Designing a minibinder for the exodeoxyribonuclease 7 small subunit

The starting design is an 89-residue helical minibinder with no reliably predicted position on its target, the exodeoxyribonuclease 7 small subunit from Bacillota. All structures and binding effects here are computed, so experiments might show something different.

Target: MSKQYTFQEAMDRLDEIVNQLNSSKLELEEAMKLFEEGLKLSKQCEEQLKSFETKMNTLLINEGENNGSL

Starting design: MKEHLKDARARRKRARDIRAKLVKLAKRAEKIKEKFVPQVDDGLRDALRDALNDIRDAFEDMADSMGDIISAMNDDIEGLEEIVAAEES

In silico complex, binder last:
């Protein structure tokens, strides 16, 4: 079974990946692996933020919704 | 040499894609902050603002670091392009 990173874990791994890419003289294959992981984690972070935004919108719509008869 | 140039350009495209996503993540955190921080209770407001600022800043810092990496890739690619052009003349 695959395990998903929490949002904080994904953020921490992304920061580590970028720091490695910026400060290290990596072999080509190692850099490519880090780039591929970074893209995957960035997509995961985007999905998690989008889900958070959707939840916040839902909470605010429910609180601000007028009591209309529909 | 042309094969090396093609590989270098592919890696630069991937680095640019990563940077673009990091920039979008920072902007999304900022938009969420602007929309919801004023609408939450006073007791929650500072904590939510600080968390979203921290998230935005982390993604911005990562995007800036990727920008530096892309600049180094651009220099390498320029050098390869000059070698390939010389070989074709």
């Amino acid at each position: 079974m695959s395990k998903q990173y929490t949002f904080q874990e994904a953020m921490d791994r992304l920061d580590e990946i970028v720091n490695q890419l910026n400060s290290s003289k990596l072999e080509l294959e190692e850099a490519m692996k880090l780039f591929e992981e970074g893209l995957k984690l960035s997509k995961q972070c985007e999905e998690q933020l989008k889900s958070f935004e959707t939840k916040m919108n839902t909470l605010l719509i429910n609180e601000g919704e007028n009591n209309g008869s529909l | 040499m042309k094969e090396h140039l093609k590989d270098a350009r592919a890696r630069r495209k991937r680095a640019r894609d990563i940077r673009a996503k990091l920039v979008k993540l920072a902007k999304r955190a900022e938009k969420i902050k602007e929309k919801f921080v004023p609408q939450v209770d006073d007791g929650l407001r500072d904590a939510l603002r600080d968390a979203l600022n921290d998230i935005r800043d982390a993604f911005e810092d990562m995007a800036d670091s990727m920008g530096d990496i892309i600049s180094a890739m651009n220099d390498d690619i320029e050098g390869l392009e000059e070698i390939v052009a010389a070989e074709e003349s």

Each mutant is made from the running best, initially the starting design, and compared with it. Swaps are always in the binder, and target residues are marked as such.

1. Lys35Glu and Phe36Ile sit in helix 1 and Met66Ala in helix 2, all without known partners. Do these swaps loosen the binder's hold?

Prediction: Yes, the hold is reduced. The mutant cannot be placed reliably either, so contacts offer no explanation.

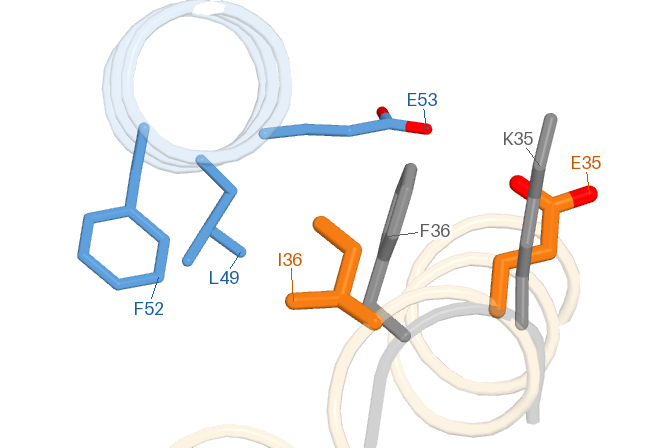
Phe36Ile and Lys35Glu near target Leu49, Phe52 and Glu53, with the old binder laid onto the new pose (old side chains gray, new ones orange, target residues blue). Here and below, any dashes link polar atoms that lie close in one sampled model; only those that persist from model to model count as bonds in the text.

2. Arg14Trp and Ile32Leu change helix 1 residues whose contacts are likewise uncertain. What is the expected affinity change?

Prediction: A large increase, making this the running best. The binder now takes a definite position, with Trp14 against target Met32, Phe35 and Glu36, and Leu32 against target Leu49, Phe52 and Glu53. Removing a charge from one greasy patch and fitting another better may both help, but neither swap is tested alone.

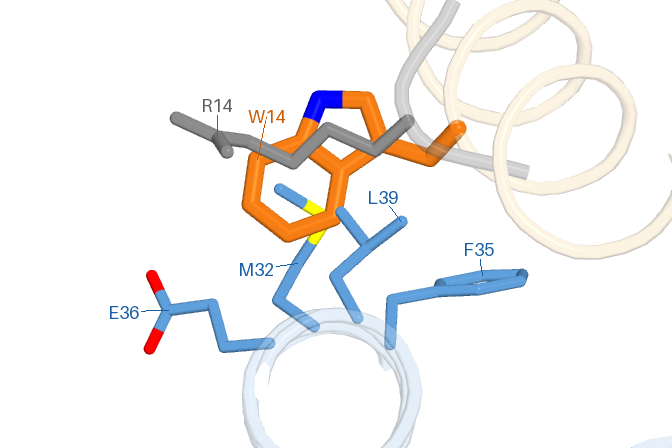
Arg14Trp beside target Met32, Phe35, Glu36 and Leu39.

3. Lys21Ile, Arg28Trp and Phe36Met all lie in helix 1. Lys21 touches target Leu39 and Ser42. Arg28 lies against target Leu49 and the like-charged Lys50, and forms a salt bridge with target Glu53. Phe36 covers target Glu53, Met56, Asn57 and Leu60. Does this mutant outperform the running best?

Prediction: No, it falls far short. Its placement becomes uncertain, perhaps because a salt bridge and a broad aromatic contact disappear together.

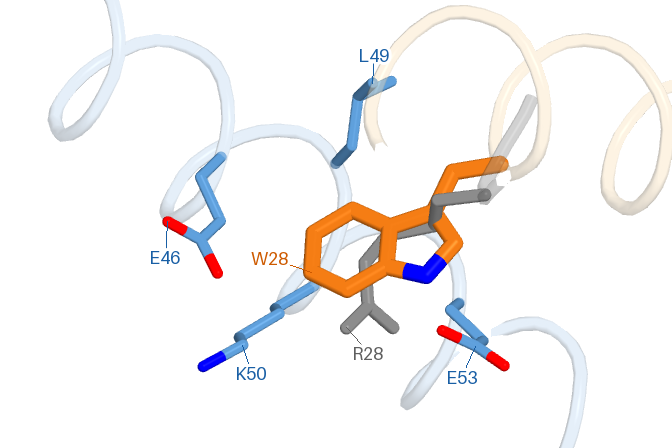
Arg28Trp beside target Glu46, Leu49, Lys50 and Glu53.

4. Phe36Tyr adds a hydroxyl to the ring covering target Met56 and its neighbours, while Met66Thr shortens a side chain touching target Val18. How would they change the interaction?

Prediction: They would weaken it. Both positions keep their partners, and Tyr36 adds a hydrogen bond to target Asn57. Binder Asp7 reaches target Leu28, while binder Lys24 loses its salt bridge to target Glu46. Burying hydroxyls may cost more than the hydrogen bond repays.

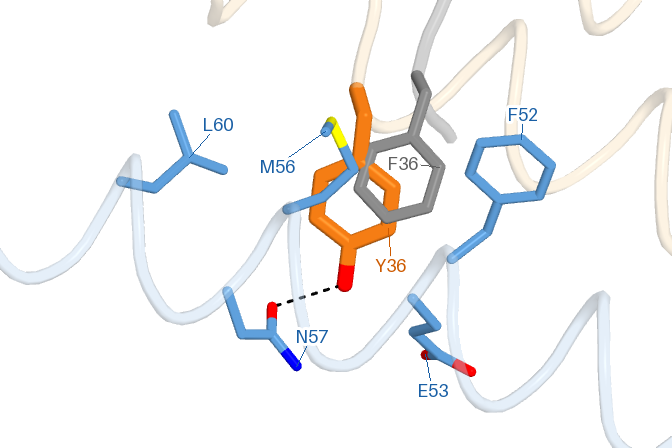
Phe36Tyr among target Phe52, Glu53, Met56, Asn57 and Leu60.

5. Asp7Lys, Trp14Ala and Ile18Leu alter helix 1. Asp7 has no lasting partner, Trp14 meets target Met32, Phe35 and Glu36, and Ile18 meets target Phe35 and Leu39. Do the swaps reduce the binder's hold?

Prediction: No, the hold becomes much firmer, and all three are carried forward. Lys7 touches target Leu28, Ala14 target Met32 and Phe35, and Leu18 target Gly38 and Leu39. Binder Arg11, Leu22 and Met66 gain contacts with target Met32, Leu14 and Phe35, respectively. Tryptophan is evidently dispensable, and shedding its bulk may let the helices settle closer.

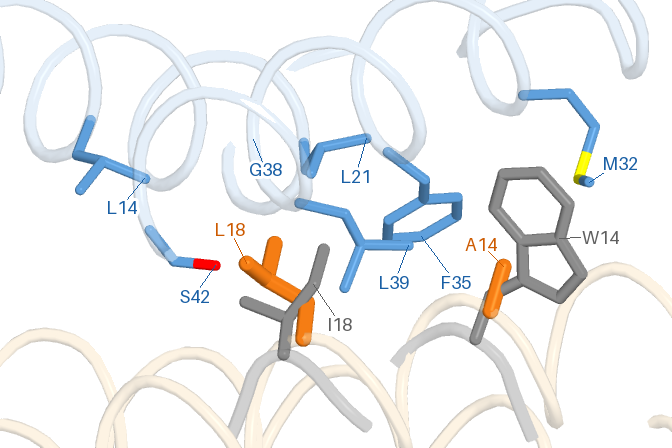
Ile18Leu and Trp14Ala near target Met32, Phe35, Gly38 and Leu39.

6. Arg28Asp reverses the charge paired with target Glu53. In helix 2, Ala58Ile enlarges a residue grazing target Met11, and Phe59Leu replaces a ring touching target Phe7, Met11 and Cys45. What affinity change should we expect?

Prediction: A large decrease. Asp28 sits near target Glu46, Ile58 and Leu59 touch only target Met11, and binder Lys21 leaves target Ser42. Repulsion between acids, the lost salt bridge and thinner packing are all plausible causes.

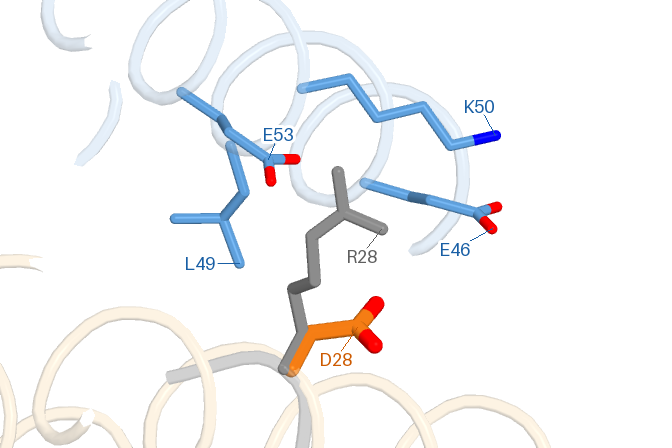
Arg28Asp beside target Glu46, Leu49, Lys50 and Glu53.

7. Lys24Gly removes helix 1's lysine from a salt bridge with target Glu46, and Ile55Trp enlarges a helix 2 residue resting on target Phe7 and Met11. Does this mutant bind better than the running best?

Prediction: No, they perform alike, and neither swap is kept. Gly24 has no lasting contact, while Trp55 keeps its partners and adds target Leu49. Either both changes matter little or they cancel.

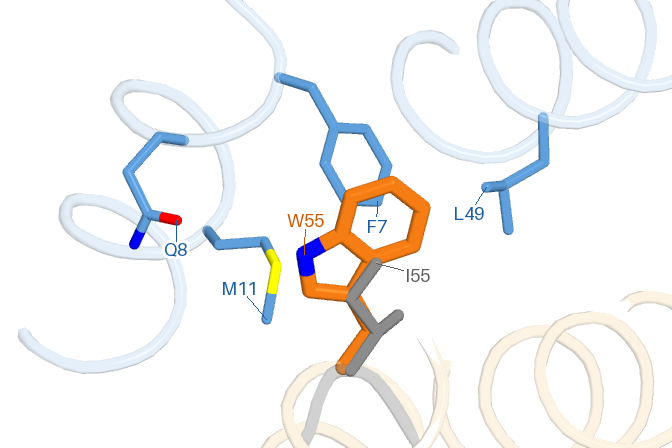
Ile55Trp near target Phe7, Gln8, Met11 and Leu49.

8. Leu22Ser and Leu32Lys replace helix 1 leucines, the first touching target Leu14 and the second target Leu49, Phe52 and Glu53. How would the interaction respond?

Prediction: It would weaken greatly. No dependable binding position remains, probably because polar side chains suit these largely hydrophobic patches poorly.

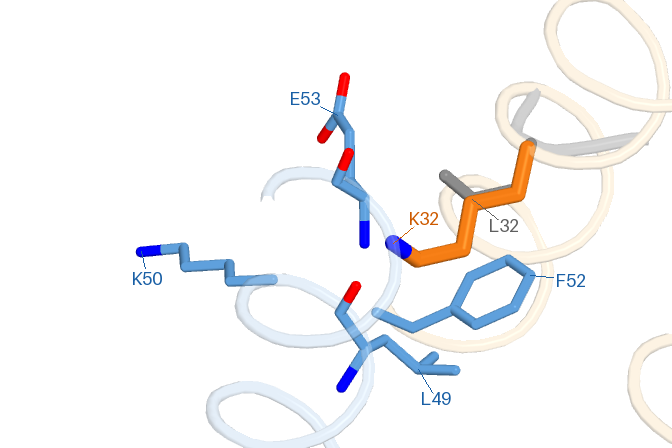
Leu32Lys near target Leu49, Lys50, Phe52 and Glu53, with the mutant laid onto the earlier design's pose.

9. Gln39Lys changes a helix 1 residue touching target Leu60, and Asp42Glu lengthens a helix 2 residue with no regular partner. Is the hold any looser?

Prediction: No, it is essentially unaffected, and the running best stays. Lys39 still touches target Leu60 and Glu42 remains unengaged, suggesting a tolerant edge of the interface.

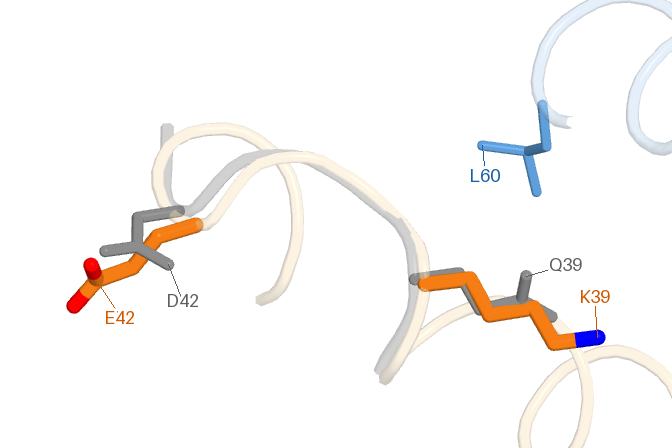
Gln39Lys and Asp42Glu with target Leu60.

10. Lys24Arg changes the positive group paired with target Glu46, and Leu48Ile reshapes a helix 2 residue brushing target Phe52 and Met56. What is the expected effect on affinity?

Prediction: A decrease. Arg24 keeps the salt bridge, and Ile48 brushes only target Met56. Such small contact changes do not clearly explain the loss.

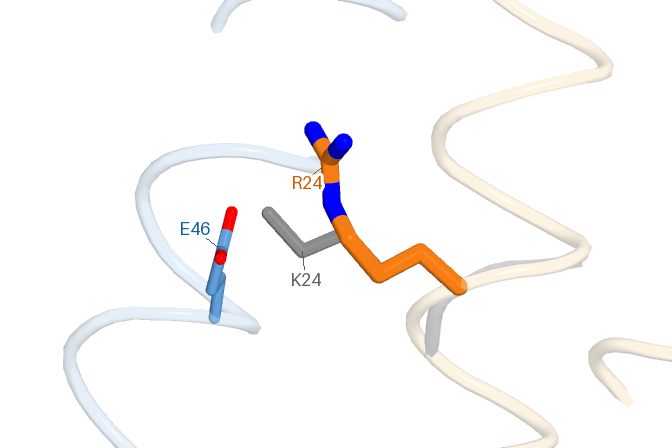
Lys24Arg beside target Glu46.

11. Leu22Ala trims the side chain on target Leu14, Phe36Thr removes the ring over target Met56 and Leu60, and Phe59Tyr adds a hydroxyl beside target Phe7, Met11 and Cys45. Does this mutant outperform the running best?

Prediction: No, it underperforms by a wide margin. The binder can no longer be placed with confidence. Lost hydrophobic bulk and a buried hydroxyl could each contribute.

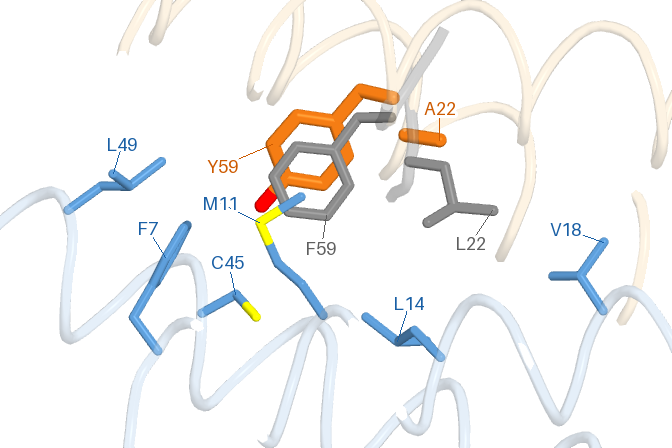
Phe59Tyr and Leu22Ala near target Phe7, Met11, Leu14 and Cys45, with the mutant laid onto the earlier design's pose.

12. Leu32Lys returns, now with Met73Gln in helix 2. Leu32 lies against target Leu49, Phe52 and Glu53, and Met73 against target Phe35. How would this pair change the interaction?

Prediction: It would weaken it sharply. Lys32 forms a salt bridge with target Glu53 but leaves target Leu49 and Phe52. Gln73 loses target Phe35, although binder Leu18 now reaches it. A new charge pair seems a poor trade for hydrophobic packing.

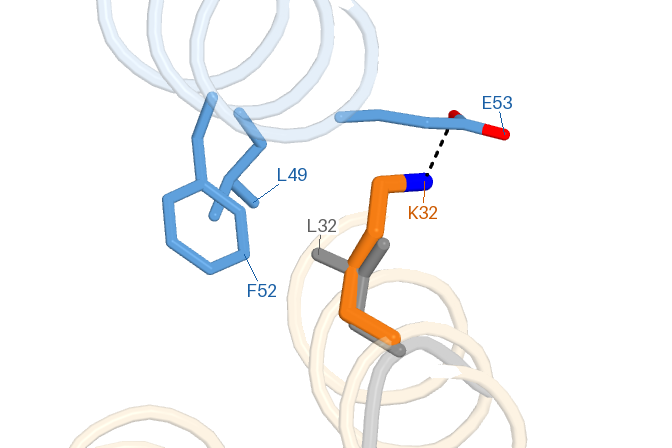
Leu32Lys beside target Leu49, Phe52 and Glu53.

13. Lys7Trp replaces the residue touching target Leu28, and Leu18Val shortens the one against target Gly38 and Leu39. Do these swaps reduce the hold?

Prediction: Yes, it is reduced. Trp7 still meets target Leu28, while Val18 meets target Phe35 and Leu39, as isoleucine did. Leucine may reach the hollow at target Gly38 better than these beta-branched residues, though Trp7 could share the blame.

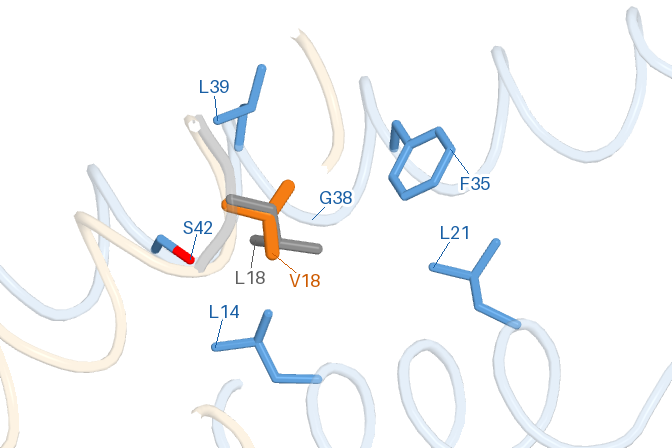
Leu18Val near target Phe35, Gly38, Leu39 and Ser42.

14. Lys21Arg, Leu48Tyr and Phe59Val span both helices. Lys21 touches target Ser42 and pairs with target Glu46, Leu48 skims target Phe52 and Met56, and Phe59 rests on target Phe7, Met11 and Cys45. What is the expected affinity change?

Prediction: A large decrease, with no trustworthy placement. Every mutant replacing Phe59 fares far worse, which suggests its ring matters, although other swaps always accompany the change.

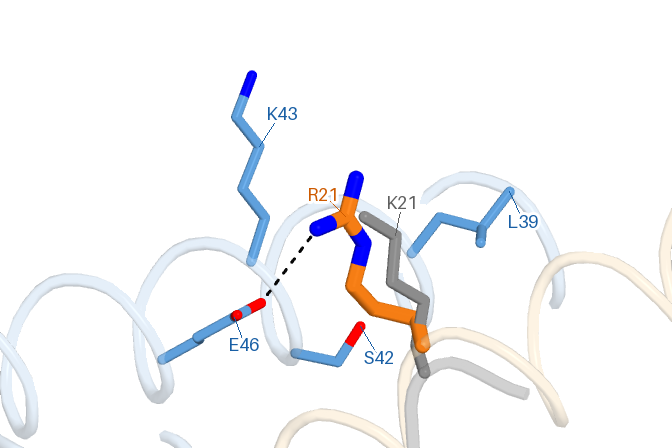
Lys21Arg near target Leu39, Ser42, Lys43 and Glu46.

15. Arg11Ala cuts back a helix 1 residue lying on target Leu28, Met32 and Phe35, and Met73Ile reshapes another contact with target Phe35. Does this mutant outperform the running best?

Prediction: Yes, and both swaps are carried forward. Ala11 only grazes its old partners, while Ile73 keeps target Phe35. Binder His4 and Ile69 gain target Leu28 and Phe35, respectively. Binder Lys7 forms a salt bridge with target Glu29, as binder Lys24 loses its own with target Glu46. Clearing a bulky charged group from this greasy patch may let its neighbours close in.

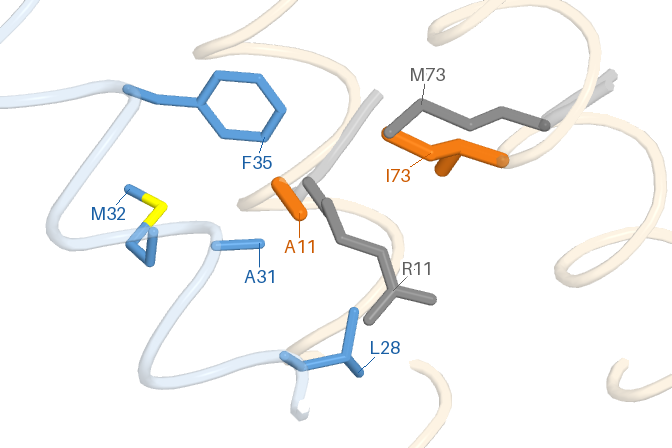
Arg11Ala and Met73Ile near target Leu28, Ala31, Met32 and Phe35.

16. Gln39Glu puts a negative charge on the residue touching target Leu60, and Ser65Asn enlarges a helix 2 residue just reaching target Val18 and Asn22. How would they change the interaction?

Prediction: They likely wouldn't, and neither is kept. Glu39 retains target Leu60 and Asn65 rests on target Val18, apparently to little effect.

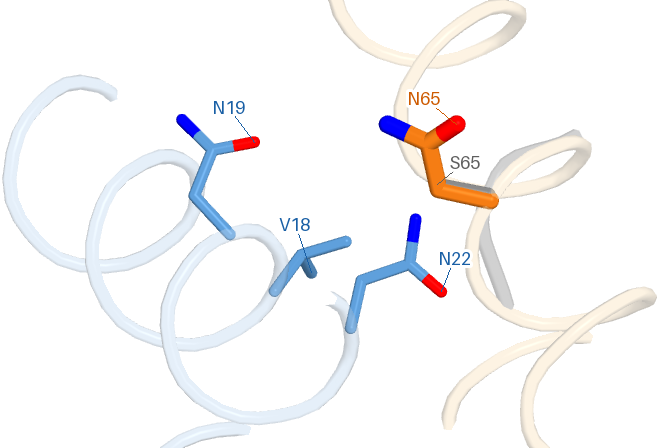
Ser65Asn near target Val18, Asn19 and Asn22.

The best design overall is mutant 15, which has a confidently modelled interface and is predicted to bind far better than the start. It carries Asp7Lys, Arg11Ala, Arg14Ala, Ile18Leu, Ile32Leu and Met73Ile.

Final design: MKEHLKKARAARKAARDLRAKLVKLAKRAEKLKEKFVPQVDDGLRDALRDALNDIRDAFEDMADSMGDIISAINDDIEGLEEIVAAEES

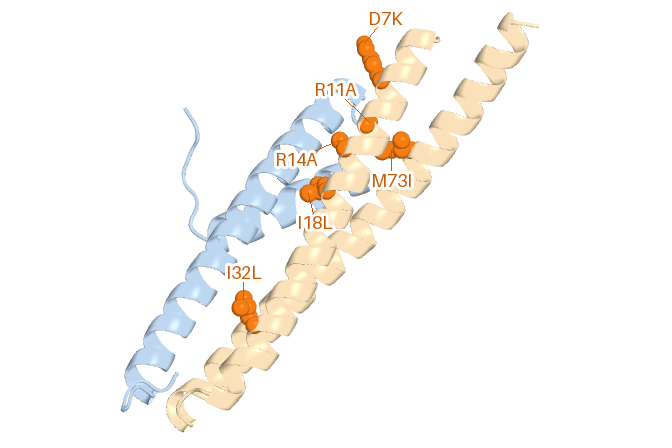
The whole final complex, with the target pale blue, the binder pale orange and side chains that differ from the start as orange spheres.

For this target, the predictions favor a long hydrophobic face built from two helices, though each position's preference is inferred from grouped swaps. On helix 1, they favor leucines at 18, 22 and 32, facing target Gly38, Leu14 and Leu49 respectively, and phenylalanine at 36 over target Met56. On helix 2, they favor phenylalanine at 59 against target Phe7, Met11 and Cys45, with nonpolar side chains at 66 and 73 around target Phe35. Binder Leu25, Met62 and Ile69 complete this face but are never varied.

Near target Met32 and Phe35, the predictions favor small residues at binder positions 11 and 14. Along the rim, they favor positive charges, with binder Lys7 pairing with target Glu29, binder Lys21 with target Glu46, and binder Arg28 and Lys35 with target Glu53. Binder position 39 appears to accept either charge. The changes they disfavor are an acid at 28, lysine at 32, small or polar residues at 22, and replacing the phenylalanines at 36 and 59.